The target, a surface-adhesin E family protein: MKTWYLIALATVAAPALASPSHWQTAGKTNNGNIVQVDSANMSSDGDVIHARLRVEYKPPVTVGKIGLVSSMHIDAAFRCRTMETSARQLVMYHDERKNDVALREDLPPDGFGQEPDGSIGDIALHYLCRGYATP

The starting nanobody: QVQLVESGGRLVQTGGSLRLSCAASGDINSDYLIGWFRQAPGKEREFVAAIPWSGGRTYYADSVAGRFTISRDNAKNTVALQMNSLKPEDTAIYYCAAMFKYFVRARTEYWGQGTQVTVSS

Backbone model:
Amino acid sequence: MKTWYLIALATVAAPALASPSHWQTAGKTNNGNIVQVDSANMSSDGDVIHARLRVEYKPPVTVGKIGLVSSMHIDAAFRCRTMETSARQLVMYHDERKNDVALREDLPPDGFGQEPDGSIGDIALHYLCRGYATP
Amino acid sequence: QVQLVESGGRLVQTGGSLRLSCAASGDINSDYLIGWFRQAPGKEREFVAAIPWSGGRTYYADSVAGRFTISRDNAKNTVALQMNSLKPEDTAIYYCAAMFKYFVRARTEYWGQGTQVTVSS
Repeated sequence: MKTWYLIALATVAAPALASPSHWQTAGKTNNGNIVQVDSANMSSDGDVIHARLRVEYKPPVTVGKIGLVSSMHIDAAFRCRTMETSARQLVMYHDERKNDVALREDLPPDGFGQEPDGSIGDIALHYLCRGYATP
Repeated sequence: QVQLVESGGRLVQTGGSLRLSCAASGDINSDYLIGWFRQAPGKEREFVAAIPWSGGRTYYADSVAGRFTISRDNAKNTVALQMNSLKPEDTAIYYCAAMFKYFVRARTEYWGQGTQVTVSS
């Protein structure tokens, strides 16, 4: 990988830092967890939407050895033609307001998969693929 | 924390049936799947079946689909695995597992101690 490649493609560092999040509520799970989509940082490529989700756990949930998680961000692709998802990265927070990260995990691209009804991904797909949500 | 205790493993004949039970206690909610993995001697632990803690769609490995049924008893905080038409290749230690769901994926966060199932010819 060449240095100029990183500068030209990966690190137009200003755009990511200059685009603050605009969380839009996409729905709630049955136990009251809030699913949100960042409408300020969306893109599309054909029938695929790239977006970041936020999940707010109400109440916070214990995740094994990771501990107490209050919220999570998921960077993902959403294929509207097939109603499938593909996750790229997740970040779990102990406390998002303090940027207290519990886990950050890059997810290998293992293709698109279907989401069960009422799941976080299902709620996000219905929001992103059905409405006139603006990017 | 979550504690998982399996019971019901024993020796059965080929073609027989067996019911495993997993008692779950602690802080578990609808963000978890509860299910079963198994490990035969000399093999890697493999997924068998899962059910959401809140109930709903069940999941099965292809090797057990149609023969095994997973269910949840809310009154007893237990998850059961009904195993029918057992074959010698079903011989394994069966582990109850609690898997935290995050998006299309789940991460196993808790394991039981295991219960031995042996299927004789």

The site is built mostly from the target's strands, with neighbouring loops and a short stretch of helix. The nanobody's CDR3 lies across a largely nonpolar surface that includes target V63, M72, I74 and L90, and reaches the acidic D110 and E115. Its CDR1 hydrogen-bonds to target N31, N33 and T62. Residues are numbered sequentially along each chain, not by an antibody scheme.

All structures and outcomes here are predictions from a model, and real binding may differ. Each step is compared with the best design so far, the parent sequence.

## Step 1: F103H

What happens when F103H puts a polar ring in the middle of CDR3? The design is far less likely to bind, by the model. F103 sits in a pocket formed by target L53, I74, A76, F78, T85, A87, I120 and G121. The histidine variant cannot be placed reliably, but burying its ring nitrogens among such nonpolar neighbours is probably costly. F103 stays.

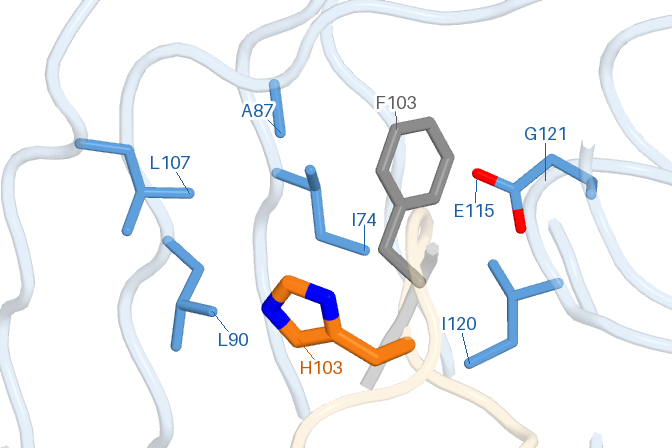
F103H, with the old side chain in gray, the new in orange, and target residues including I74, A87 and I120 in blue. These views use one predicted model apiece and draw its polar contacts as dashes; the text counts only contacts that most of the models share.

## Step 2: Y32N

How does CDR1 respond to Y32N? Predicted binding becomes less likely, so Y32 is kept. The tyrosine hydrogen-bonds to the backbone of target T62. Asparagine also makes hydrogen bonds but may be too short to make this one, though the model offers no dependable structure to check.

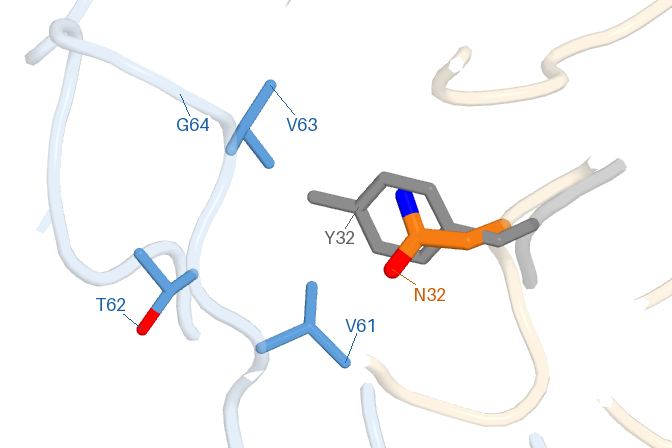
Y32N beside target V61, T62, V63 and G64.

## Step 3: S30N+F100Y

What about S30N+F100Y, one mutation in CDR1 and one in CDR3? The model finds this pair far less likely to bind, and both are dropped. In the parent sequence, S30 hydrogen-bonds to target N31, while F100 rests against target Y57, V61, V63 and M92. An added hydroxyl may suit that greasy patch poorly, but the new complex is uncertain and either mutation could be responsible.

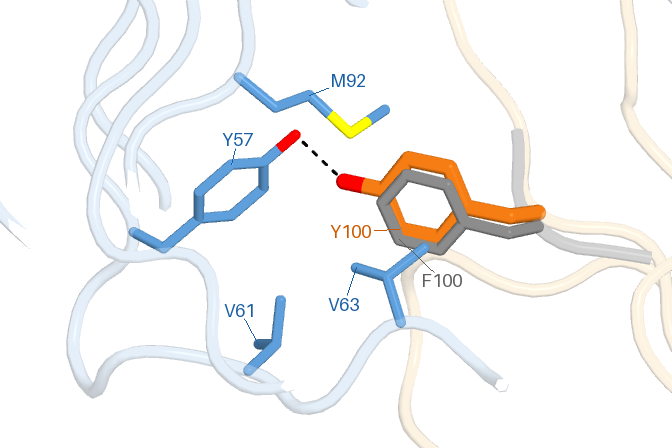
F100Y among target Y57, V61, V63 and M92.

## Step 4: Y110L

Does Y110L, at the end of CDR3, shift the odds? It makes binding less likely in the model, and Y110 remains. The tyrosine lies against target G64. A flat ring may cover the exposed backbone of a glycine better than a branched leucine can, although no trustworthy arrangement emerges for the variant.

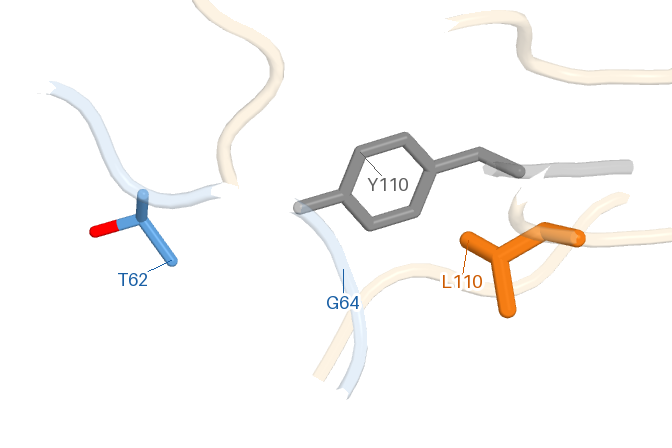
Y110L near target T62 and G64.

## Step 5: V104R

What does V104R, a long, charged side chain in CDR3, do? By the model, the design is more likely to bind, and it becomes the parent sequence. Valine touches only target E115, to which its backbone also hydrogen-bonds. Arginine lies along target T85, G113 and E115, hydrogen-bonds to the backbones of T85 and G111, and forms a salt bridge with D110. Its reach and charge seem well matched to this acidic loop. Binder Y110 also gains a hydrogen bond to the backbone of target G64.

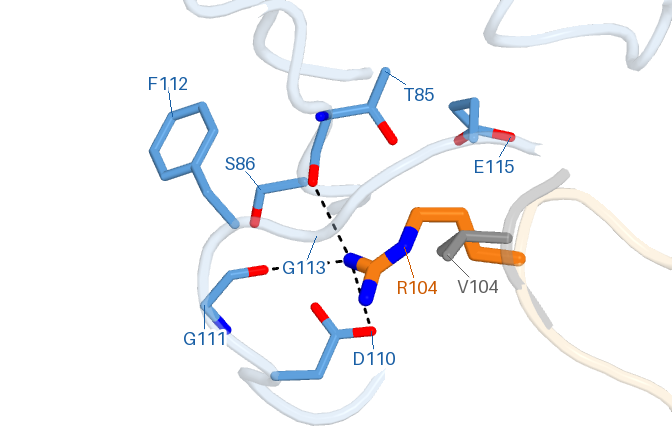
V104R with target T85, D110, G111, G113 and E115.

## Step 6: K101Y

And if K101Y trades a CDR3 charge for a ring? The computed chance of binding rises, and Y101 is carried forward. Lysine has no lasting contact, and tyrosine only brushes target E115 and P116, which explains little. The benefit may be indirect, since binder R107 now meets target L103 and forms a salt bridge with target E105.

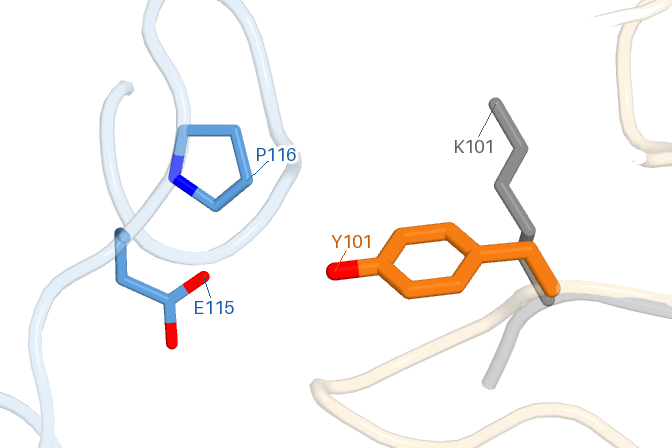
K101Y beside target E115 and P116.

## Step 7: Y102L

Next door, how does Y102L fare? The model rates it less likely to bind, so Y102 stays. Tyrosine contacts target M72, L90 and M92 and hydrogen-bonds to E105, whereas leucine keeps only M72 and L90. The spot appears to suit a nonpolar ring with a polar tip. Neighbouring CDR3 residues pick up contacts, but CDR1 loses hydrogen bonds to target N31 and G64.

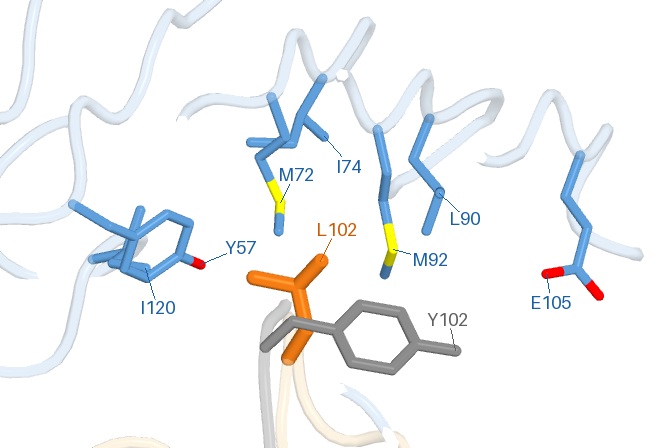
Y102L with target M72, L90, M92 and E105.

## Step 8: Y32D+R104V

What follows from Y32D+R104V, which adds an acid to CDR1 and restores the original valine? Binding is far less likely, according to the model, and neither mutation is kept. D32 loses the tyrosine's hydrogen bonds to the backbone of target T62 and G64. V104 still touches target T85 and bonds to E115 through its own backbone, but gives up arginine's hydrogen bonds to T85 and G111. Binder Y102 also loses its bond to target E105. Steps 2 and 5 suggest that both mutations contribute.

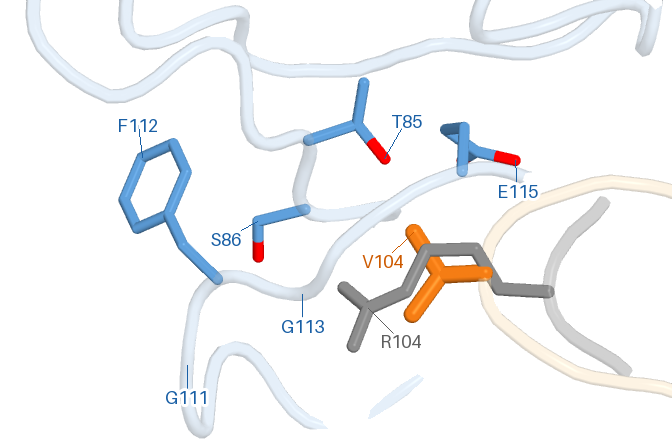
R104V with target T85, G111, G113 and E115.

## Step 9: Y59E

Moving to CDR2, what is the effect of Y59E? The design is about as likely to bind as before, by the model, and the parent sequence stands. Y59 only grazes target P116, and glutamate finds no stable partner, so there seems to be little to lose or gain.

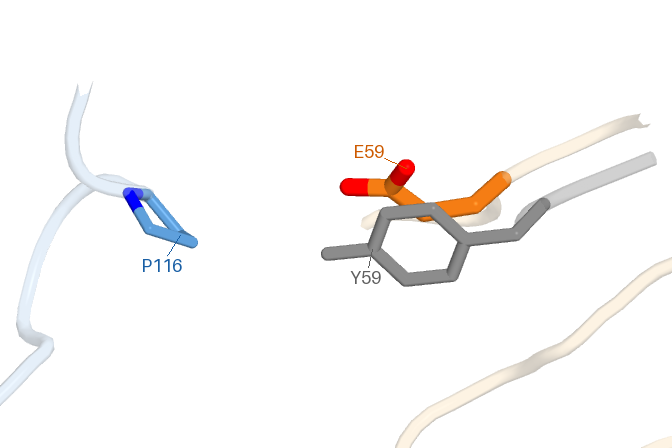
Y59E near target P116.

## Step 10: F100Y+Y101S

How does CDR3 take the adjacent pair F100Y+Y101S? It comes out less likely to bind in the prediction and is set aside. Y100 holds on to target V63 and M92 but loses Y57 and V61, while S101 gives up a faint contact with target E115 and P116. Hydrogen bonds from binder S30, D31 and R104 disappear too. Both designs containing F100Y fare poorly, which casts suspicion on the hydroxyl, but that mutation is never tested alone.

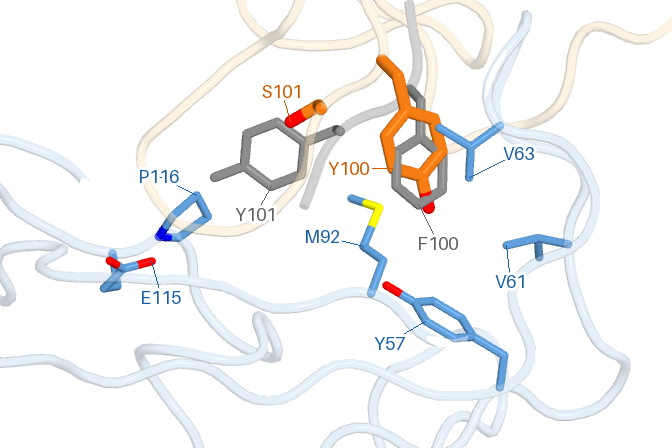
F100Y+Y101S with target Y57, V61, V63, M92, E115 and P116.

## Step 11: E109L

What if E109L removes a charge late in CDR3? The model judges binding more likely, and L109 joins the parent sequence. Both side chains lie against target V63 and G64, so the likely explanation is chemical: leucine is a better neighbour for valine than a carboxylate is. Contacts also shift elsewhere. Binder Y32, S54 and Y59 gain contacts with target V61, N31 and P116 respectively, while Y32 and Y110 each lose an interaction with target G64, and R107 leaves target L103.

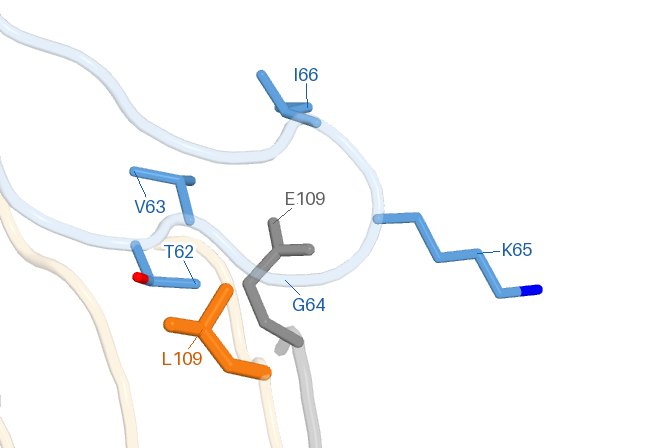
E109L along the target stretch from T62 to I66.

## Step 12: Y101K

Does it matter if Y101K now puts the lysine back? The predicted likelihood of binding is about the same, and Y101 is retained. By now the tyrosine hydrogen-bonds to target E115 and touches P116, and lysine does neither. Binder R104 also loses its bond to target T85, though a new salt bridge from binder R105 to target E105 may compensate. The advantage seen in step 6 apparently depends on the surrounding sequence.

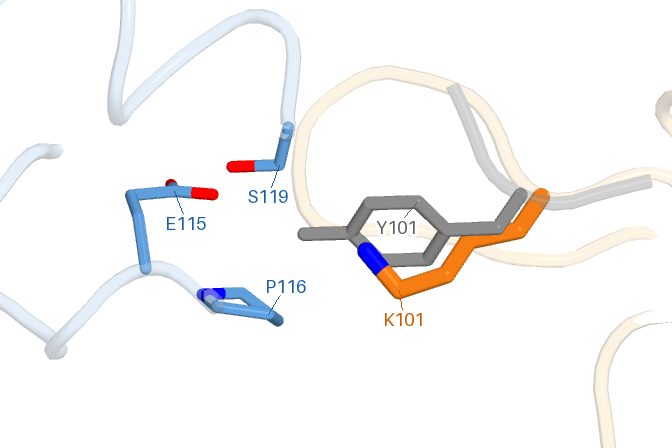
Y101K near target E115, P116 and S119.

## Step 13: N29L+Y101F

What comes of making CDR1 and CDR3 greasier with N29L+Y101F? This design is less likely to bind, by the model, and goes no further. L29 touches target V61 just as asparagine does, but binder Y32 loses its own contact with V61. F101, lacking the hydroxyl, loses the bond to target E115 along with the P116 contact. Lysine sheds the same contacts at no clear cost, so their loss alone does not explain the result.

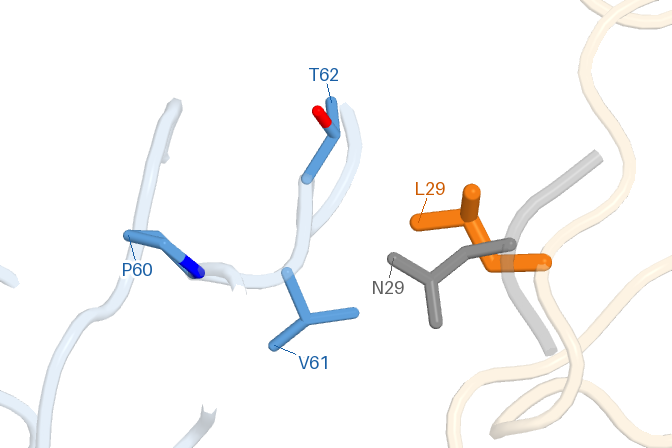
N29L beside target P60, V61 and T62.

## Step 14: N29S+G55D

Where does N29S+G55D, in CDR1 and CDR2, lead? To a design the model considers more likely to bind, so both mutations are adopted. The smaller S29 only skims target V61, and D55 just reaches target N30, where glycine has no regular contact. Binder S30 gains a hydrogen bond to target N31 and binder D31 settles against target Y57, while the S54 bond to target N31 and the Y101 contact with target P116 are lost. CDR1 may simply sit better, but the credit cannot be assigned to either mutation.

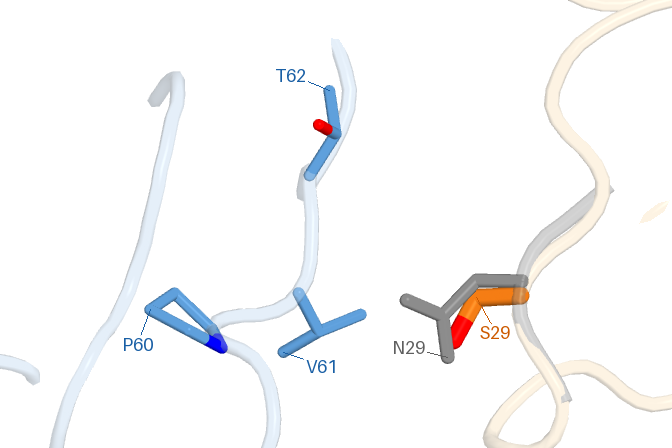
N29S beside target P60, V61 and T62.

## Step 15: F103L+R107I

How do two aliphatic replacements in CDR3, F103L+R107I, perform? They leave the design less likely to bind in the model, and the parent sequence is unchanged. L103 still touches target I74, T85, A87 and I120 but no longer reaches L53, A76, F78 or G121. I107 loses arginine's contact with target I66 and its salt bridge with E105, making only glancing contact with V63 and M92. An underfilled pocket and a lost charge pair are both plausible causes.

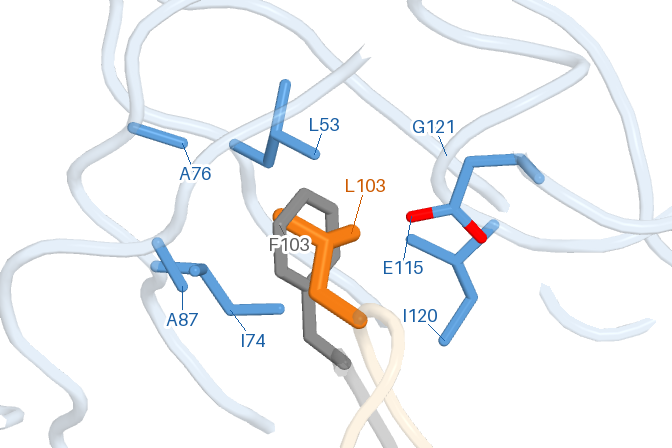
F103L among target L53, I74, A76, A87, I120 and G121.

## What this target asks of a binder

The best design comes from step 14 and carries N29S+G55D+K101Y+V104R+E109L. By the model, it is far more likely to bind than the starting nanobody, and its interface is predicted with confidence.

Its sequence: QVQLVESGGRLVQTGGSLRLSCAASGDISSDYLIGWFRQAPGKEREFVAAIPWSDGRTYYADSVAGRFTISRDNAKNTVALQMNSLKPEDTAIYYCAAMFYYFRRARTLYWGQGTQVTVSS

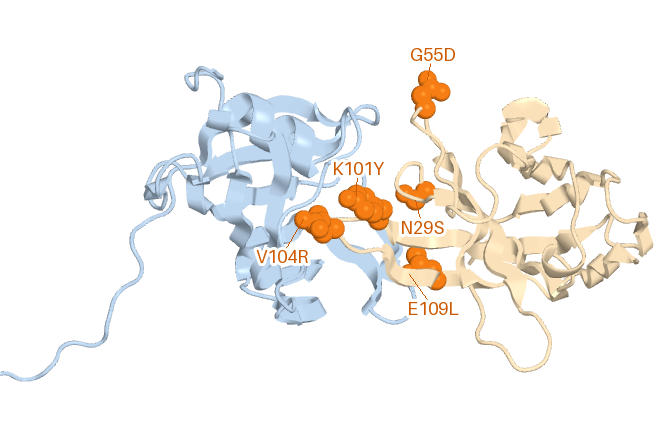
The final complex, with the target in pale blue, the binder in pale orange, and side chains that differ from the start as orange spheres.

The predictions favor an aromatic core in CDR3: F103 filling the nonpolar pocket, F100 against target Y57, V61 and V63, and Y102 combining nonpolar contact with a hydrogen bond to target E105. Around that core, they favor arginine at 104, long enough to reach the backbone of target T85 and G111, and leucine over glutamate at 109, beside target V63. Binder R105 and R107 pair with target D110 and E105, though neither is tested alone. In CDR1, the preferred design keeps Y32 bonded to the backbone of target T62, with small polar residues at 30 and 31 facing target N31.

Binder positions 59 and 101 each tolerate a charged replacement in at least one setting. What the predictions discourage is a polar ring at 103, smaller side chains in place of the tyrosines at 32, 102 and 110, and, less certainly, a hydroxyl on the ring at 100.